Designing a minibinder for a winged helix DNA-binding protein from Chromatiales

The starting design is a 77-residue minibinder whose three helices meet a largely hydrophobic face of the target, a Chromatiales winged helix DNA-binding protein or possibly one domain of it. All structures and outcomes here come from computer prediction, not experiment.

Target: MPLQMAVAFMLIVNYEGLTMKELCERLGISQSSTSRNVAALSKYHRLNRPGLDLVRATEDPMERRRKLVHLTSKGRRVAESLKALLEA

Starting design: MSEIEMFKRYYRAGKKSKSKEFKKIGVAALLRAYVIKKELSEEAKKRYEELAKALEEAKSDEEIEKIAEKAEEYVNE

Here is the predicted structure of the unmutated complex.
């Protein structure tokens, strides 16, 4: 897993429900780079390549141009494993 | 828990790991904590990018440790 993807995942684990804009701001990188990292963490990468299926970006029902980033079931299991390592 | 403390915890966990991959992830987390501490300044982001690139290319524990020492210097400025 690329280092920037790992950092992005750590932020998503810490702050579920961030918008793509908020994630971009916290990472301090371009919006296109953030989108690529989120896509690689999601079920379907660009060009039908599979991603890791750890997160999912969904449209905000209150503001459709805005996307929120959540963990998948697999992502929650990975997040729990990471948190356990921090507490050991 | 604050973002800075969360990232520092990942760094400490990575230092204990036998995995070069997890060691690198930990150092990258420390670098992110540094960038946040400097309020995303352009200087901090540039330093992050330079060390993160070197970190991805590092092949040995010694190379990773050298980069980690630099990251610690930045955090303690």
């Amino acid at each position: 897993m690329p280092l920037q993807m790992a950092v992005a995942f750590m932020l998503i684990v810490n702050y579920e429900g961030l918008t793509m804009k908020e994630l971009c701001e916290r990472l301090g990188i371009s919006q296109s780079s953030t989108s690529r990292n989120v896509a690689a963490l999601s079920k379907y990468h660009r060009l039908n390549r599979p991603g890791l299926d750890l997160v999912r970006a969904t449209e905000d029902p209150m503001e459709r141009r805005r996307k929120l980033v959540h963990l998948t079931s697999k992502g929650r299991r990975v997040a729990e494993s990471l948190k356990a390592l921090l507490e050991a | 828990m604050s973002e800075i403390e969360m990232f520092k915890r990942y760094y400490r966990a990575g230092k204990k790991s036998k995995s070069k991959e997890f060691k690198k992830i930990g150092v990258a987390a420390l670098l992110r904590a540094y960038v946040i501490k400097k309020e995303l300044s352009e200087e901090a982001k540039k330093r992050y990018e330079e060390l993160a690139k070197a970190l991805e290319e590092a092949k040995s524990d010694e190379e990773i440790e050298k980069i980690a020492e630099k990251a610690e210097e930045y955090v303690n400025e």

The binder's first helix lays F7 and Y10 across a patch that includes target V7, M10, L11 and L82, while its E3 forms a salt bridge with target R26. Its second helix reaches target L85 through F22 and target L27 through R32. Its second and third helices both meet target L3.

Round 1. Q: Binder L40, in a loop, only grazes target E25 and R26. Would the L40W variant bind less well than the starting design?
A: No, it is predicted to bind better. W40 rests against target L27 and G28, and binder F22 gains contact with target L82. The broad ring probably covers surface that leucine cannot reach. L40W is carried forward.

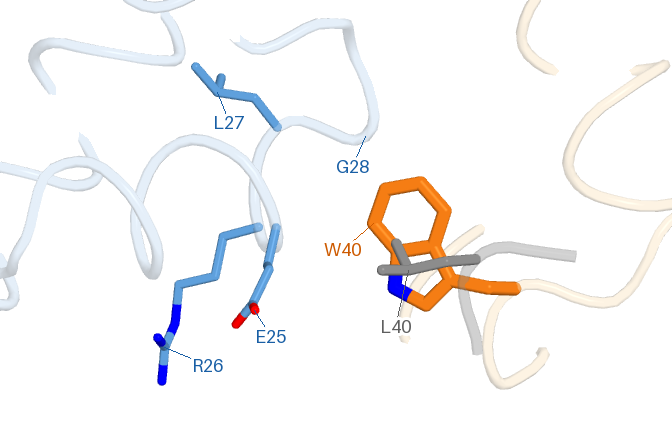
L40W beside target E25, R26, L27 and G28, with the old side chain gray, the new one orange and target residues blue. The close-ups each come from a single predicted structure, whose polar contacts are dashed; the discussion ignores those that don't recur across predictions.

Round 2. Q: Binder E56, in the third helix, touches target L3. If we make E56F, do we lose affinity?
A: Yes, predicted affinity falls sharply, and no reliable bound arrangement emerges. Despite the nearby leucine, a hydrophobic ring seems a poor substitute for the charged side chain.

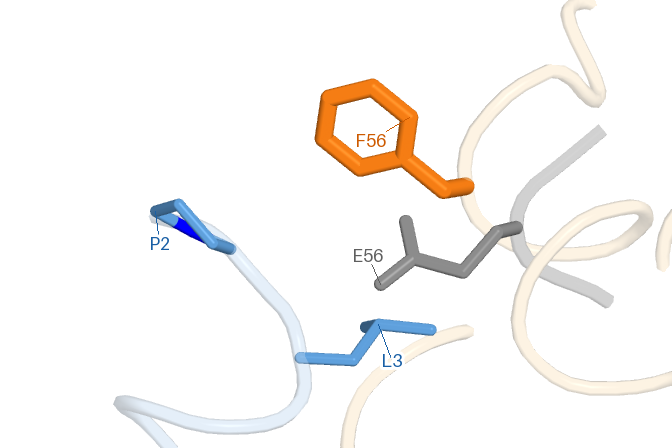
E56F with target P2 and L3.

Round 3. Q: In the binder's second helix, E21 hydrogen-bonds to the backbone of target M1, and A29 touches target M10. What's the verdict on E21M+A29G?
A: Favourable: predicted binding improves greatly. M21 nestles against target M1 and V78, while G29 hardly reaches target M10. Binder K16 gains contact with target L85, including a hydrogen bond to its backbone, though a few contacts elsewhere go. Methionine plausibly suits its nonpolar neighbours, and glycine may let the helix settle differently, but their effects cannot be separated. Both are kept.

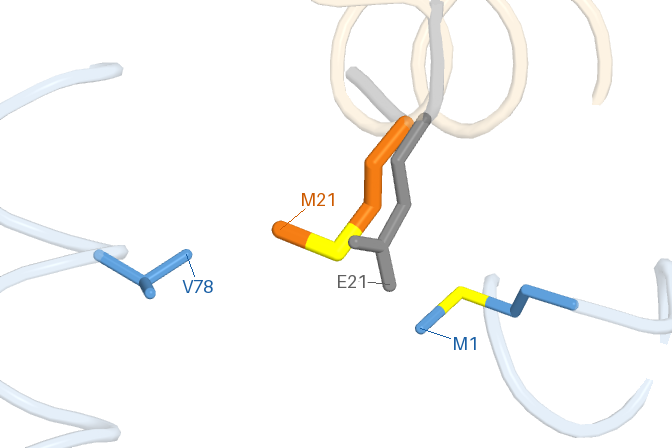
E21M with target M1 and V78, the old binder laid onto the new pose.

Round 4. Q: Binder F22, in the second helix, now lies against target V78, S81 and L82. Would the F22M variant bind less well than the best design so far?
A: Yes, less well, according to the prediction. M22 touches the same residues, and binder I25 adds target F9, so the contacts do not explain the decline.

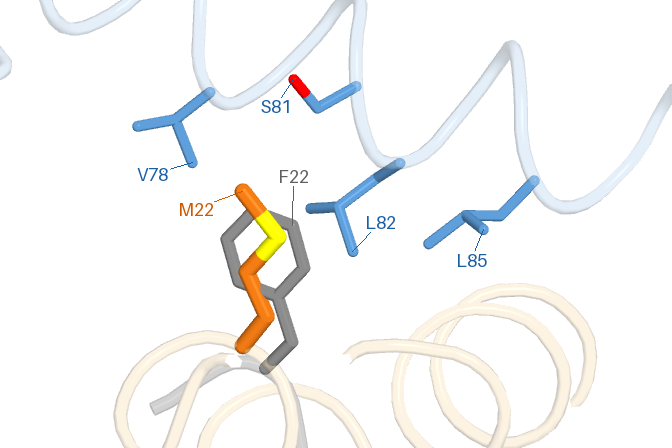
F22M with target V78, S81, L82 and L85.

Round 5. Q: Binder E3 pairs with target R26, and binder F7 covers target V7, M10 and L11. If we make E3R+F7L, do we lose affinity?
A: Yes, computed affinity drops steeply, with no trustworthy placement of the binder. Arginine would face another positive charge, and leucine would fill less of the hydrophobic patch. Either could be responsible.

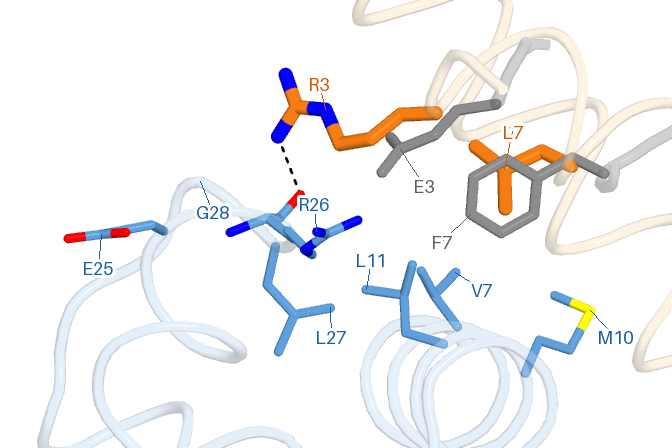
E3R+F7L with target V7, M10, L11 and E25 through G28.

Round 6. Q: Binder A13, in the first helix, touches target L86, and binder F22 meets target V78, S81 and L82. What's the verdict on A13M+F22Q?
A: Unfavourable, with much weaker predicted binding. M13 reaches target L85 and L86, but Q22 merely brushes L85. Despite some gains along the first helix, binder K16 loses target L85 and binder M21 loses target M1. The binder may be sitting differently, though neither replacement can be singled out.

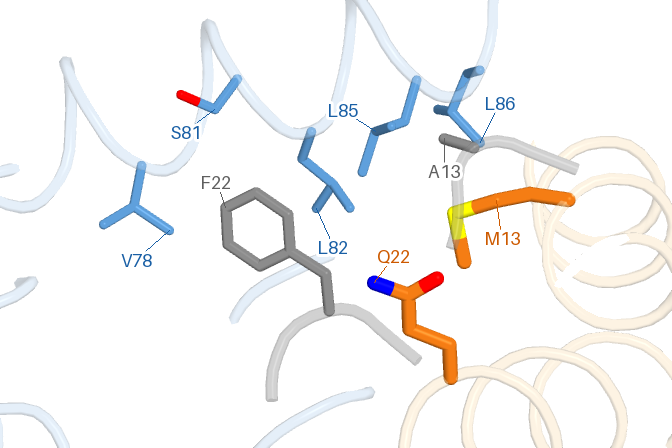
A13M+F22Q with target V78, S81, L82, L85 and L86.

Round 7. Q: Binder F7 sits on target V7, M10 and L11, and binder F22 on target V78, S81 and L82. Would the F7L+F22I variant bind less well?
A: Yes, far less well in the model, which finds no convincing complex. F7L is shared with round 5, casting suspicion on the loss of that ring, but it is never tried alone.

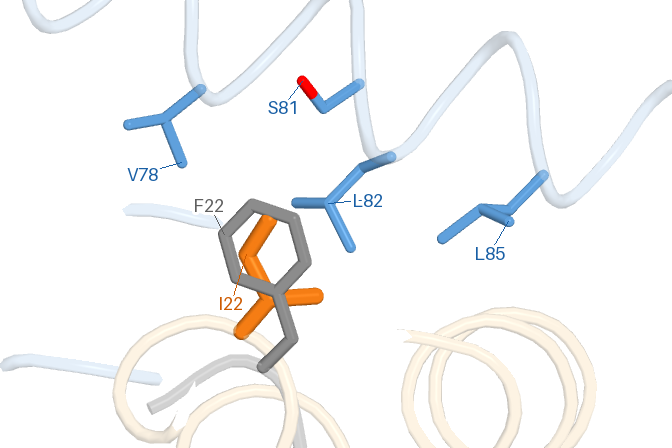
F22I with target V78, S81, L82 and L85.

Round 8. Q: Binder L31, in the second helix, touches target L3. If we make L31V, do we lose affinity?
A: No, predicted affinity is about the same. V31 still meets target L3, and binder Y48 gains a hydrogen bond to target Q4. A smaller hydrophobic side chain apparently suffices, but with no clear advantage, L31 stays.

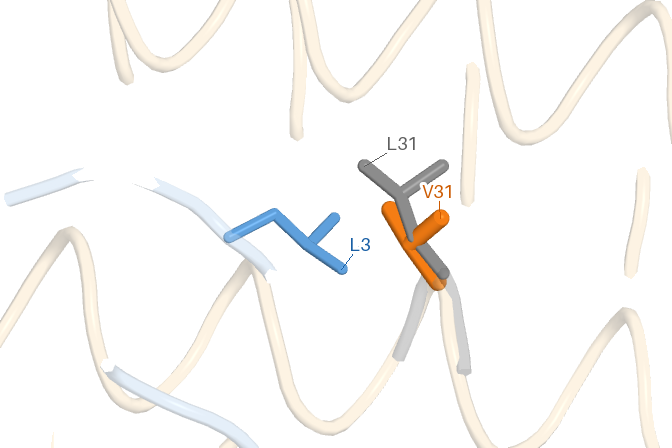
L31V with target L3.

Round 9. Q: Binder E3 makes the salt bridge to target R26. What's the verdict on E3M?
A: Unfavourable: modelled binding is far weaker. Methionine lies against target L11, Y15 and R26 but cannot pair charges. Some contacts appear elsewhere, while binder R9 loses target L86 and binder K16 loses target L85. The salt bridge is probably worth more than the added nonpolar contact.

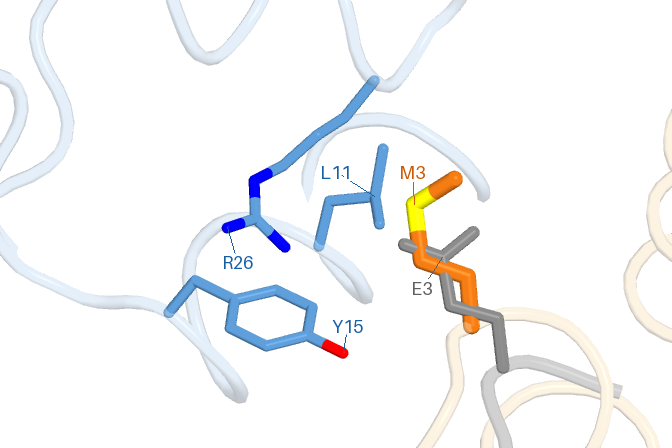
E3M with target L11, Y15 and R26.

Round 10. Q: Binder A28, in the second helix, sits against target L3. Would the A28K variant bind less well?
A: Yes, it is expected to bind far less well, and its position on the target becomes uncertain. A long, charged lysine probably cannot fit this close, nonpolar spot.

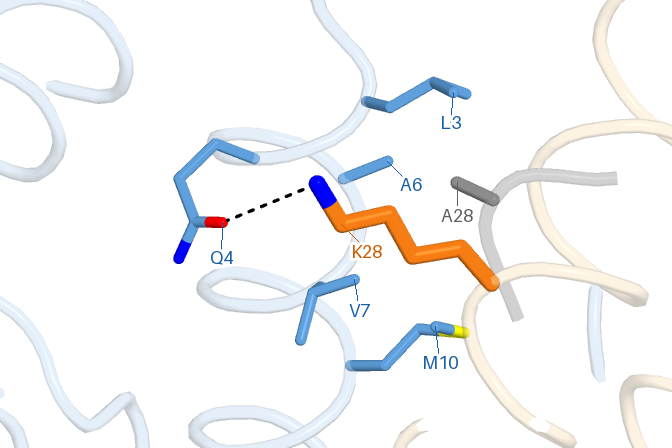
A28K with target L3, Q4, A6, V7 and M10.

Round 11. Q: Binder I25, in the second helix, contacts target M1 and M10. If we make I25F, do we lose affinity?
A: Yes, predicted affinity falls a long way. F25 keeps both partners and adds target A6, and the third helix gains contacts with target L3. However, binder K16 parts from target L85 and binder M21 from target M1. The bulky ring may push these neighbours out of place.

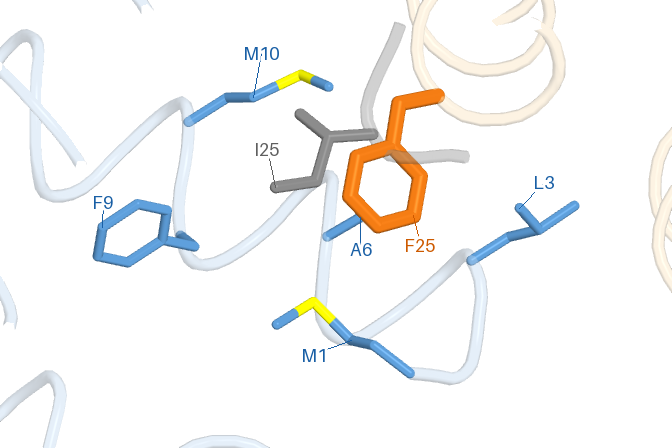
I25F with target M1, L3, A6, F9 and M10.

Round 12. Q: Binder R32, in the second helix, touches target V7 and L27 and hydrogen-bonds to the backbone of target R26 and L27. What's the verdict on R32A?
A: Unfavourable, with a large predicted loss and no dependable binding arrangement. Alanine has neither arginine's reach nor its hydrogen-bond donors, so an anchor is probably gone.

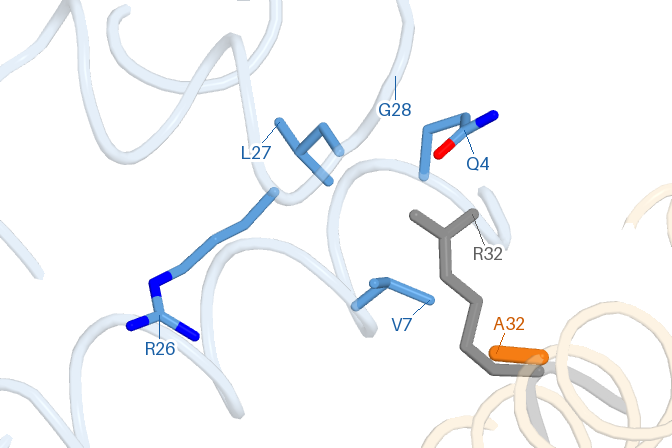
R32A, laid onto the earlier design's pose, with target Q4, V7, R26, L27 and G28.

Round 13. Q: Binder Y48, in the third helix, rests against target L3. Would the Y48F variant bind less well?
A: Yes, the prediction is far weaker binding. F48 still meets target L3, while binder M21 loses target M1. The missing hydroxyl may matter, since it reaches target Q4 in the round 8 variant, but the contacts do not account for so large a drop.

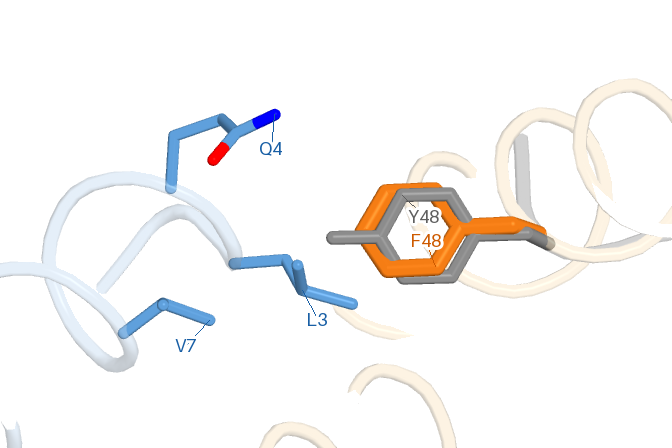
Y48F with target L3, Q4 and V7.

Round 14. Q: Binder R9, in the first helix, leans on target L86. If we make R9K, do we lose affinity?
A: No, computed affinity is essentially kept. K9 makes the same contact, probably because either side chain can offer the leucine a long carbon stem. The design retains R9.

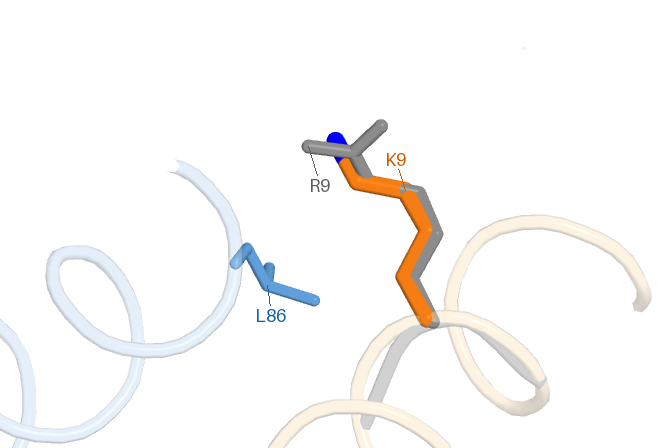
R9K with target L86.

Round 15. Q: In the best design so far, binder E56 touches target P2. What's the verdict on E56Q?
A: Unfavourable: predicted binding weakens greatly, although Q56 still touches target P2. Both E56Q and E56F remove a negative charge, which suggests that it matters, but no salt bridge appears in the contacts to explain why.

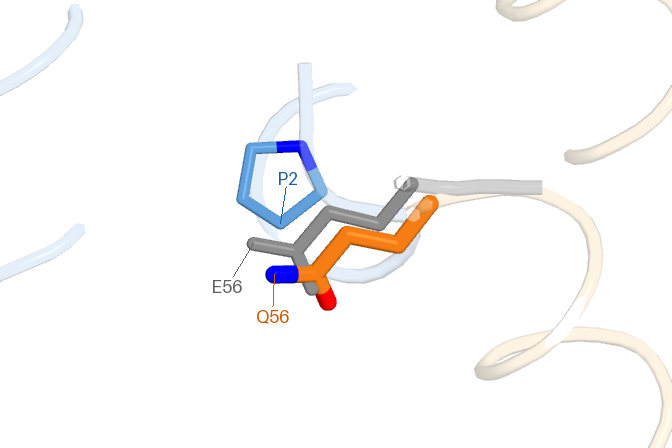
E56Q with target P2.

Round 16. Q: Binder R32 lies along target V7 and L27, hydrogen-bonding to the backbone of target R26 and L27. Would the R32E variant bind less well?
A: Yes, far less well by prediction, and the model cannot place it with confidence. Arginine can donate hydrogen bonds to backbone carbonyls, whereas glutamate, like alanine, cannot. That is the likely common cause.

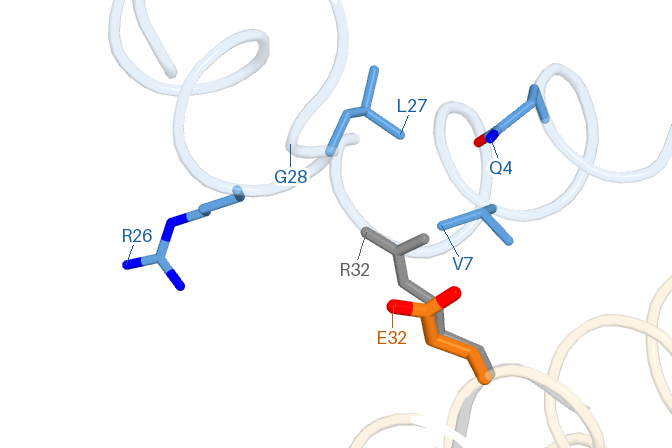
R32E, laid onto the earlier design's pose, with target Q4, V7, R26, L27 and G28.

Round 17. Q: Binder F22 lies against target V78, S81 and L82. If we make F22E, do we lose affinity?
A: No, we gain predicted affinity. E22 hydrogen-bonds to target S81 while still touching L82, and binder I25 picks up target F9. That last contact also appears with F22M, so the hydrogen bond is the likelier explanation. Glutamine, tried alongside A13M, does not form it. F22E is kept.

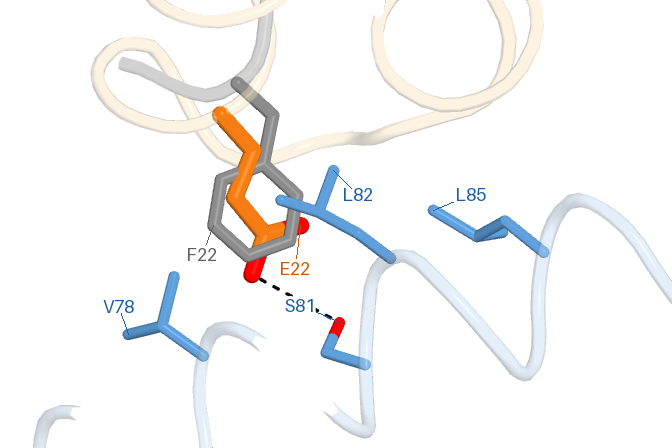
F22E with target V78, S81, L82 and L85.

The best design overall carries E21M+F22E+A29G+L40W. It is predicted to bind far better than the starting design, with a confidently modelled interface.

Final design: MSEIEMFKRYYRAGKKSKSKMEKKIGVAGLLRAYVIKKEWSEEAKKRYEELAKALEEAKSDEEIEKIAEKAEEYVNE

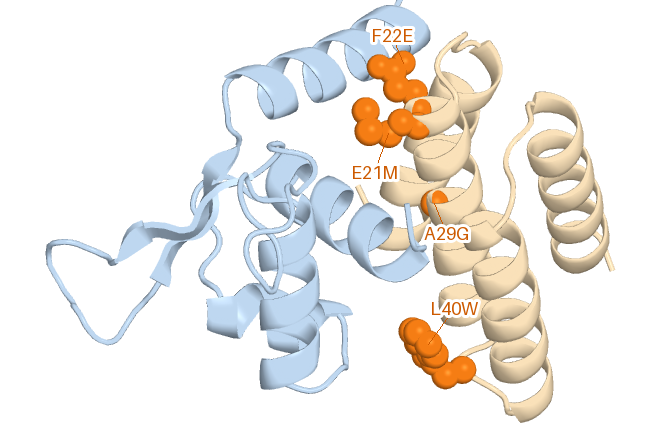
The whole final complex, with the target pale blue, the binder pale orange and side chains that differ from the start as orange spheres.

The predictions favour a close hydrophobic fit held by specific polar contacts. On the binder, they favour glutamate at 3 for target R26 and Y15, arginine at 32 for the backbone of target R26 and L27, and glutamate at 22 for target S81. Binder K16's hydrogen bond to the backbone of target L85 is missing in several poorer variants and looks worth preserving.

The binder's nonpolar contacts centre on F7 and Y10 over target M10 and its neighbours, a medium-sized I25, and a small A28 against target L3. Binder M21 and G29 are supported as a pair. W40 helps when introduced, though it is not among the final contacts. Binder position 31 tolerates leucine or valine, and position 9 arginine or lysine.

The predictions argue against giving up the binder's charges at 3, 32 or 56, adding bulk at 25 or 28, or removing the hydroxyl of Y48. Less certainly, they argue against shrinking F7.